# Shaping a minibinder for a PadR family regulator

The starting design is a helical minibinder of 79 residues that rests its second and third helices against a bacterial PadR family transcriptional regulator.

Target sequence: MIDMPISSRYNTVMDKTKASKEYLQGIPELLILRLLQSREMYGYEIVQSIKLETRGAIEFREGVIYPLLHSLHSKRLLAIRRAKVRGRERVYYRLTKAGLKRLNSKVADWNMVVDAVRGVLHGESAGDAHAAP

Starting binder: SAEEALEELREIVEKIAKEAEKYGTEKGKELILLIKQILDSGEDYYENESEEKAEEHIKEMAKDVKKLFEEFLKEEAKQ

This is the structural model for those sequences.
């Protein structure tokens, strides 16, 4: 388990309540697609994995994740497999080829936006000079 | 207790599913599938998490199910 940074600031960046909901729009879809690139998962695993891999900084409840899973499946970005586990029907989600294409596009957009914003926030001018080898 | 919270979640999901079914709409069918998946997730929390974490999370799931139903009702009232 990866320990959280020991940076003890008054304004803790590890507190999930510090994350603005405005900046989290679109993040659940991005994270769902990325997690499912690694392996198929059912909803519980997805919710737990987001919390664990963001070290608790980002948490989405089932009321957010499951409607989004249904929407992504209806758009054929995810496929499902049904299985019985401990006497209950479990729905596993996996990334389709179209879903992978969507993920790659979203990651590229995310990286471009993050790099541009970080350049302004840290006093660097955004430009091709920063992306050159 | 986590057991009590899970039983409450089961009861809420069952009640809402019966109410949503009365509408006979596709959105009602989608809500029913959705809240049953949330209940299944609650069962996983009960089985795989500590008593305290499971209880807290399952109680939040019950609130989520109620909120989803309220939004469903608002959408049906506009039709």
């Amino acid at each position: 388990m990866i320990d959280m940074p020991i940076s003890s600031r008054y304004n803790t960046v590890m507190d999930k309540t510090k994350a603005s909901k405005e900046y989290l729009q679109g993040i659940p879809e991005l994270l769902i697609l990325r997690l499912l690139q690694s392996r198929e998962m059912y909803g519980y695993e997805i919710v737990q994995s987001i919390k664990l891999e963001t070290r608790g900084a980002i948490e989405f409840r089932e009321g957010v994740i499951y409607p989004l899973l249904h929407s992504l499946h209806s758009k054929r970005l995810l496929a499902i497999r049904r299985a019985k586990v401990r006497g209950r029907e479990r729905v596993y989600y996996r990334l389709t080829k179209a879903g992978l294409k969507r993920l790659n596009s979203k990651v590229a957009d995310w990286n471009m936006v993050v790099d541009a914003v970080r350049g302004v926030l840290h006093g660097e001018s955004a430009g091709d000079a920063h992306a050159a080898p | 207790s986590a057991e009590e919270a899970l039983e409450e979640l089961r009861e809420i999901v069952e009640k809402i599913a019966k109410e949503a079914e009365k509408y006979g709409t596709e959105k009602g069918k989608e809500l029913i599938l959705l809240i049953k998946q949330i209940l299944d997730s609650g069962e996983d929390y009960y089985e795989n998490e500590s008593e305290e974490k499971a209880e807290e999370h399952i109680k939040e799931m019950a609130k989520d199910v109620k909120k989803l139903f309220e939004e469903f009702l608002k959408e049906e009232a506009k039709q």

Helix 2 makes most of the contacts. Its Leu34, Gln37, Ile38 and Ser41 gather around target Tyr66, while its Asp40, Asp44 and Glu47 pair with target arginines. Binder Tyr45 reaches target Tyr44, Gln48 and Glu62. From helix 3, Met61 and Asp64 meet target Glu62 and Arg61, respectively.

All structures and effects on binding here are computed, with none measured in an experiment.

## p.Leu33Met

Q: What does a flexible methionine do in place of Leu33 in binder helix 2?

A: Predicted affinity is about the same. Methionine settles against target His70, which leucine only grazes, but the closer contact brings no clear benefit. The starting design remains the current lead.

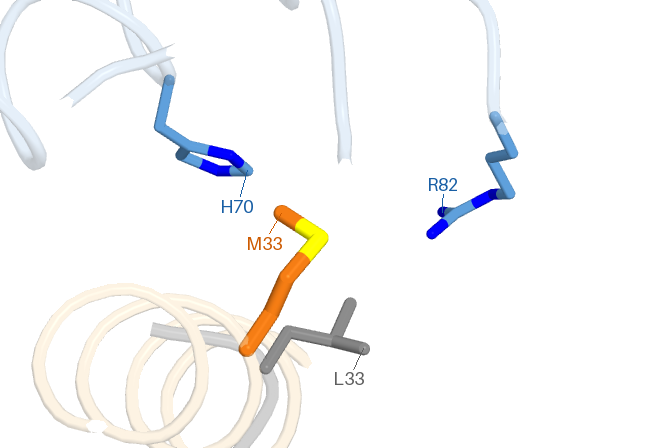
The p.Leu33Met site, with the old side chain in gray, the new one in orange, and target His70 and Arg82 in blue. In every panel, a dashed line is a polar contact in that particular model; some don't hold up in repeat predictions, and the text doesn't count them.

## p.Glu49Met/p.Leu68Phe

Q: How does the binder fare with methionine at loop position 49 and phenylalanine at position 68 in helix 3?

A: Predicted affinity rises, and this candidate becomes the current lead. Met49 gives up glutamate's hydrogen bond to target Tyr44. Phe68 lies against target Gly63 and Pro67, whereas leucine only brushes Gly63. The larger ring plausibly covers this part of the target helix better, but neither substitution is tested alone, so neither can take the credit.

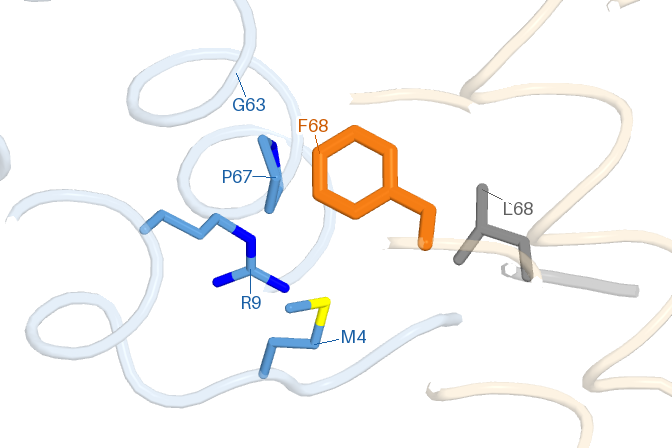
The p.Leu68Phe site with target Met4, Arg9, Gly63 and Pro67.

## p.Tyr45Asn

Q: What happens when Tyr45 in binder helix 2 becomes a small, polar asparagine?

A: Predicted affinity falls sharply. Tyrosine rests against target Tyr44 and Glu62 and hydrogen-bonds to Gln48 and Glu62. Asparagine keeps no lasting contact, and the binder adopts a different pose. The new side chain is probably too short to reach these partners.

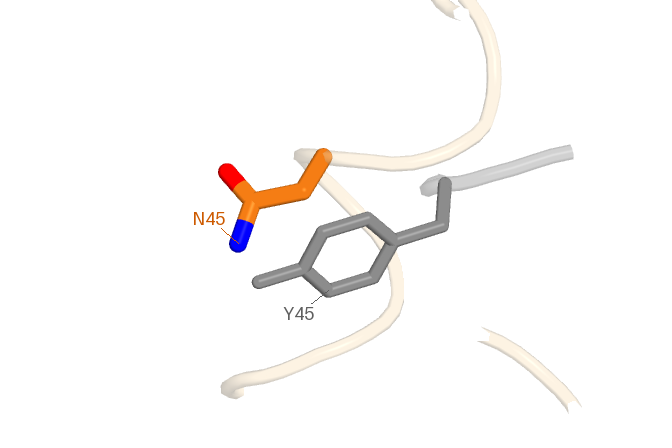
The p.Tyr45Asn site, with the old binder superimposed on the new pose.

## p.Phe72Leu

Q: How does leucine compare with Phe72 in binder helix 3?

A: This candidate is a much poorer predicted binder. Neither side chain touches the target consistently, yet the pose shifts: binder Gln37 loses its hydrogen bond to target His70, and binder Phe68 leaves target Gly63. New contacts form elsewhere. The cause seems indirect, perhaps a loss of support within the binder.

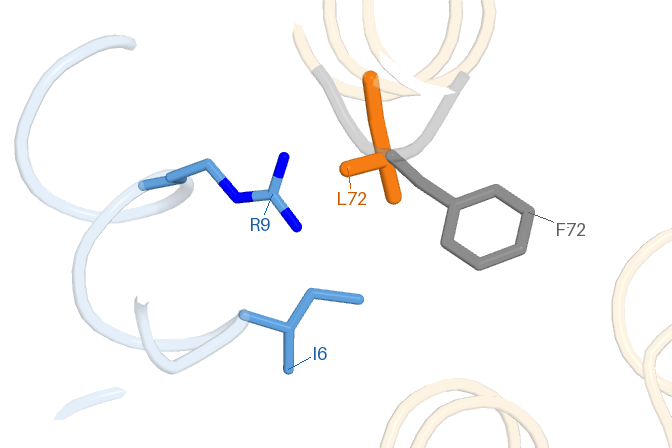
The p.Phe72Leu site with target Ile6 and Arg9, the old binder overlaid on the new pose.

## p.Met61Lys

Q: What comes of a positively charged lysine in place of Met61 in binder helix 3?

A: The predicted effect is strongly negative. Methionine lies against target Glu62, so lysine might seem to offer a salt bridge, but the candidate cannot be placed reliably on the target. The site may need nonpolar packing more than charge.

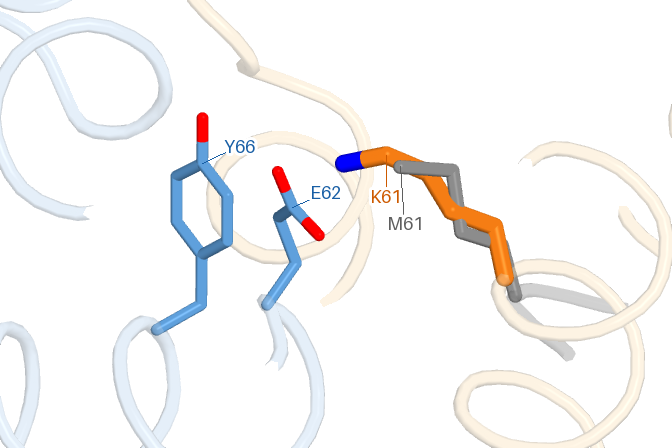
The p.Met61Lys variant overlaid on the earlier pose, with target Glu62 and Tyr66.

## p.Leu31Gly

Q: Does it matter if Leu31 in binder helix 2 loses its side chain?

A: Predicted affinity falls. Neither residue holds a contact with the target, although nearby binder Leu33 and Gln37 lose interactions with target His70 while binder Glu30 gains them. Glycine favors helices less than leucine does, so it may loosen this segment.

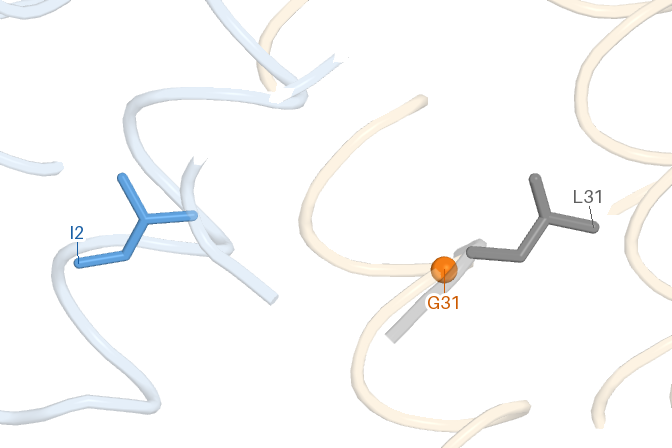
The p.Leu31Gly site with target Ile2.

## p.Gln37Phe

Q: How does an aromatic ring fare in place of Gln37 in binder helix 2?

A: The result is a far poorer predicted binder. Glutamine fits among target Tyr66, His70 and Val91, hydrogen-bonding to His70 and Tyr93. With phenylalanine, no dependable pose emerges. The ring cannot make those hydrogen bonds and may also be too bulky.

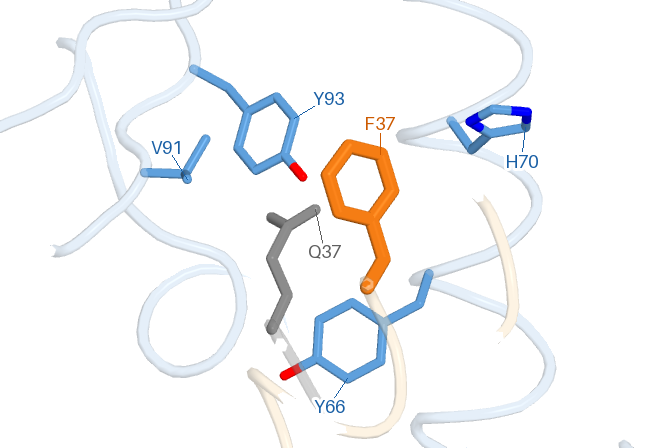
The p.Gln37Phe site with target Tyr66, His70, Val91 and Tyr93.

## p.Asp44Phe

Q: What if phenylalanine instead replaces Asp44, further along binder helix 2?

A: Predicted affinity falls steeply. Aspartate forms salt bridges with target Arg88 and Arg90, hydrogen-bonds to Tyr42, and touches Tyr42 and Tyr44. Phenylalanine keeps only the contact with target Tyr44, and the pose shifts. A nonpolar ring appears ill suited to this positively charged patch.

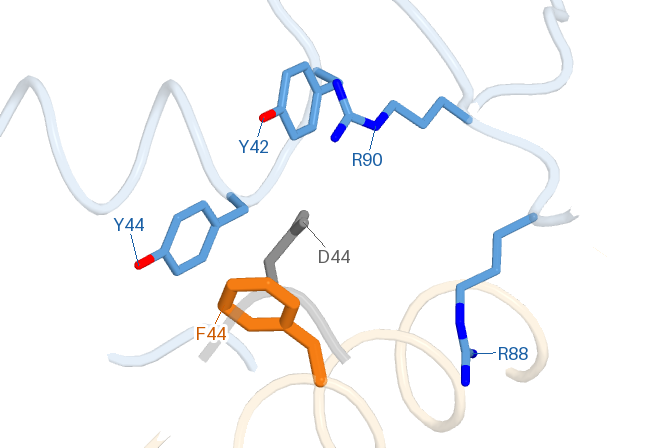
The p.Asp44Phe site with target Tyr42, Tyr44, Arg88 and Arg90.

## p.Ile38Val/p.Asp44Asn

Q: What follows from two conservative substitutions in binder helix 2, valine at 38 and asparagine at 44?

A: The predicted effect is negative. Val38 still meets target Tyr66, and Asn44 keeps the hydrogen bond to target Tyr42 but loses the salt bridges to Arg88 and Arg90. The pose shifts, taking binder Leu34 off target Pro67 and His70. The lost charge is a plausible cause, though the smaller valine may contribute.

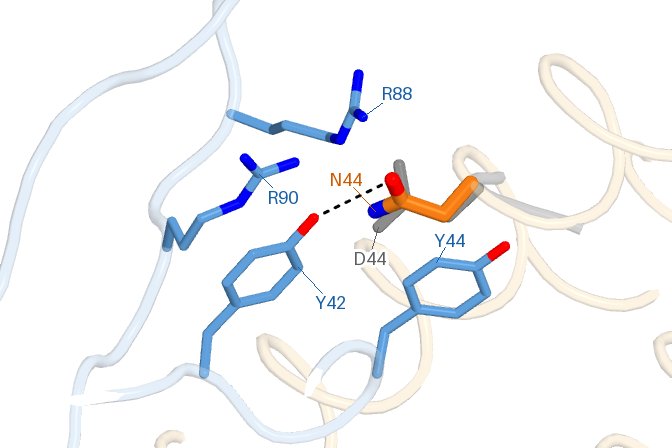
The p.Asp44Asn site with target Tyr42, Tyr44, Arg88 and Arg90.

## p.Gln37Glu

Q: What does exchanging the amide of binder Gln37 for an acid do?

A: Predicted affinity rises, and Glu37 joins Met49 and Phe68 in the current lead. Glutamate keeps the hydrogen bonds to target His70 and Tyr93 and stays against Tyr66 and Val91, while its packing moves from His70 to Tyr93. With nearly the same shape as glutamine, the charged side chain may simply be the stronger hydrogen-bond acceptor.

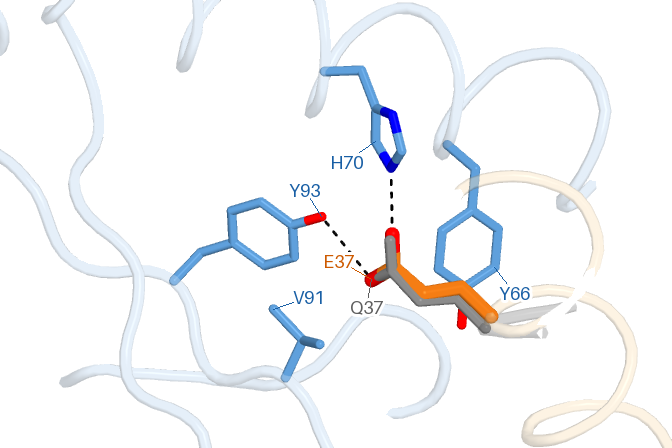
The p.Gln37Glu site with target Tyr66, His70, Val91 and Tyr93.

## p.Asp40Ser

Q: How does the binder respond when Asp40 in helix 2 becomes a neutral serine?

A: Predicted affinity holds roughly steady, so the current lead stays. The salt bridges from this position to target Arg88 and Arg90 give way to a backbone hydrogen bond with Arg88. Binder Glu43 now pairs with that arginine, which may compensate.

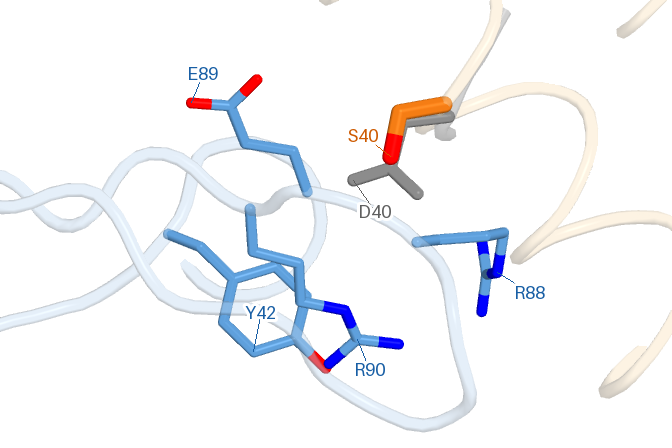
The p.Asp40Ser site with target Tyr42, Arg88, Glu89 and Arg90.

## p.Leu34Ala

Q: What is the effect of trimming Leu34 in binder helix 2 to alanine?

A: The predicted effect is large and negative. Leucine spans target Tyr66, Pro67 and His70, while alanine only skims His70. A methyl group is probably too small to cover the surface these rings present.

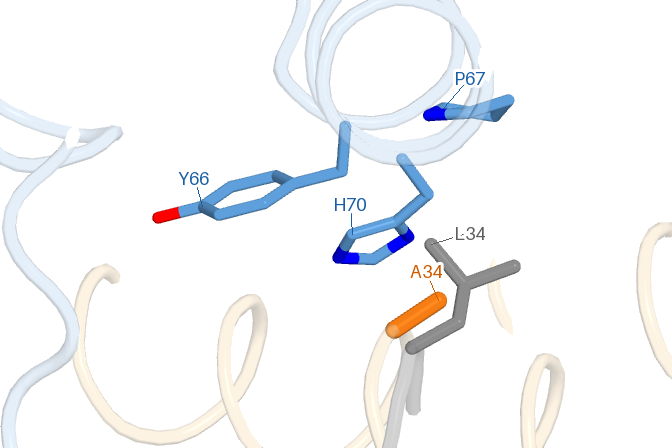
The p.Leu34Ala site with target Tyr66, Pro67 and His70.

## p.Leu34Ser

Q: And if binder Leu34 becomes a polar serine?

A: This too is a much poorer predicted binder. Serine hydrogen-bonds to target His70 but gives up leucine's packing across Tyr66, Pro67 and His70. Together with the alanine result, this suggests that the position needs nonpolar bulk.

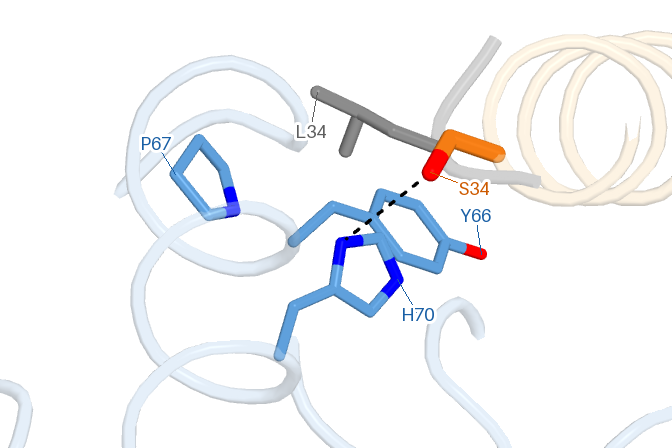
The p.Leu34Ser site with target Tyr66, Pro67 and His70.

## p.Met61Gln

Q: How does glutamine, polar but similar in length, compare with binder Met61?

A: Predicted affinity falls. Glutamine makes only glancing contact with target Glu62, where methionine sits snugly, and binder Ser41 turns from target Tyr66 to Glu62. Since lysine also fares poorly, methionine's nonpolar character probably matters here.

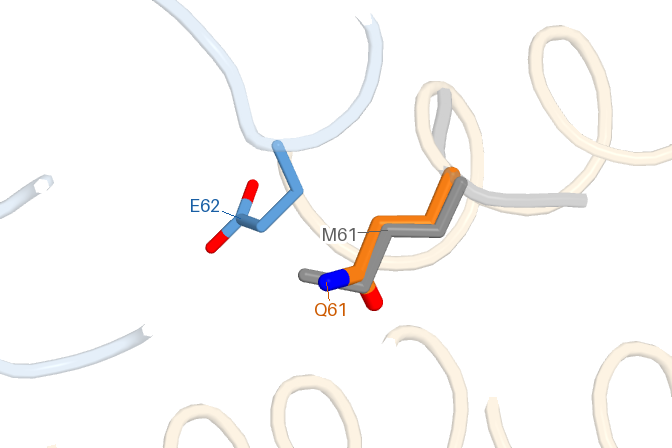
The p.Met61Gln site with target Glu62.

## p.Asn48Glu

Q: What does glutamate do in place of Asn48, at the end of binder helix 2?

A: The predicted effect is about neutral, and the current lead is kept. Glutamate rests against target Tyr44 and hydrogen-bonds to it, whereas asparagine hardly reaches it. The contacts do not explain why this brings no gain.

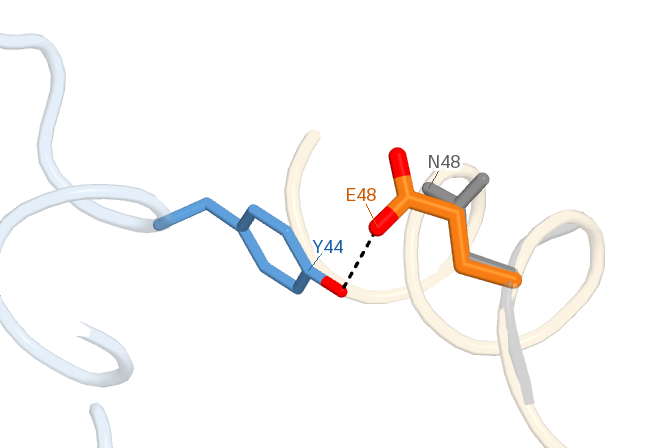
The p.Asn48Glu site with target Tyr44, the old binder superimposed on the new pose.

## p.Ser41Leu

Q: What happens when the small Ser41 in binder helix 2 grows into leucine?

A: The candidate is a poorer predicted binder. Leucine touches target Tyr44, Glu62 and Tyr66 but cannot keep serine's hydrogen bond to Tyr66. Binder Asp44 also loses its hold on target Tyr42 and Tyr44, suggesting that the added bulk crowds a neighbor.

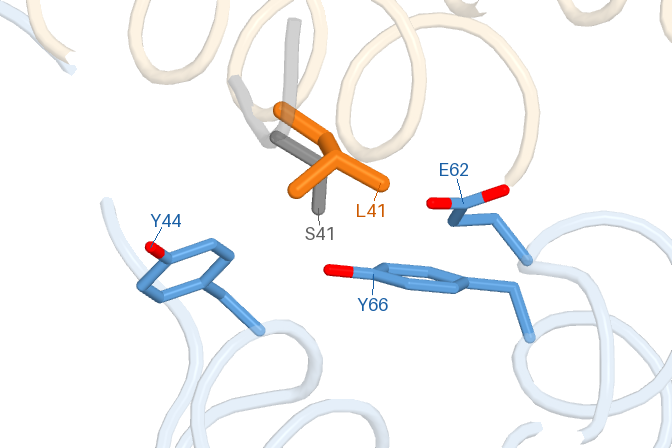
The p.Ser41Leu site with target Tyr44, Glu62 and Tyr66.

## p.Tyr45Arg

Q: How does a long, positively charged arginine fare in place of binder Tyr45?

A: The predicted effect is positive, making this candidate the current lead. Arginine preserves the packing against target Tyr44 and the hydrogen bond to Gln48, and forms a salt bridge with Glu62 where tyrosine offers a hydrogen bond. Binder Ser41 also engages target Glu62, though binder Asp44 lets go of target Tyr42. Arginine seems to combine the reach that asparagine lacks with a complementary charge.

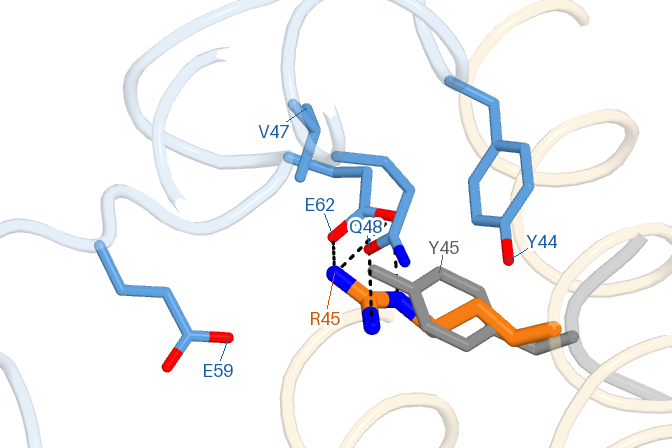
The p.Tyr45Arg site with target Tyr44, Val47, Gln48, Glu59 and Glu62.

## The final design: p.Gln37Glu/p.Tyr45Arg/p.Glu49Met/p.Leu68Phe

The best design carries these four substitutions. It is a far better predicted binder than the starting design, and its interface is modelled with confidence.

Final binder: SAEEALEELREIVEKIAKEAEKYGTEKGKELILLIKEILDSGEDRYENMSEEKAEEHIKEMAKDVKKFFEEFLKEEAKQ

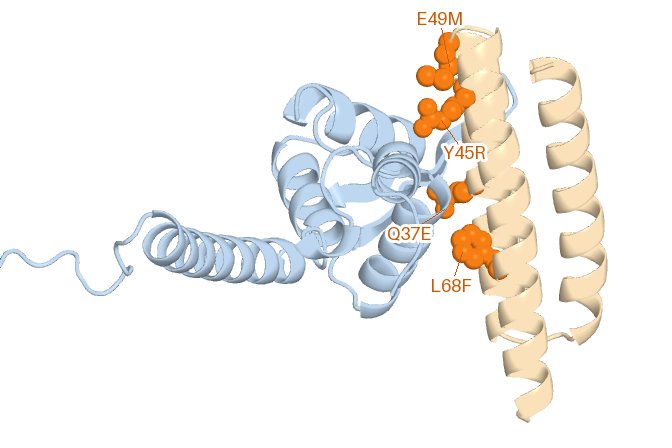
The final complex, with the target in pale blue, the binder in pale orange, and side chains that differ from the start as orange spheres.

## What this target wants from a binder

Around target Tyr66, Pro67 and His70, the predictions favor a sizeable nonpolar side chain such as leucine at binder position 34, alongside glutamate at 37 to hydrogen-bond with target His70 and Tyr93. A small, polar serine suits binder position 41.

They also favor matched charges: aspartate at binder position 44 facing target Arg88 and Arg90, and arginine at 45 reaching target Glu62. In helix 3, methionine is preferred at 61. Binder Phe68 covers target Gly63 and Pro67, although its predicted benefit is seen only together with Met49.

The predictions argue against small residues at binder positions 34 and 45, phenylalanine at 37 or 44, bulk at 41, and polar replacements at 61. Binder Leu31 and Phe72 appear worth keeping even without stable target contacts, while positions 33, 40 and 48 tolerate the substitutions tried.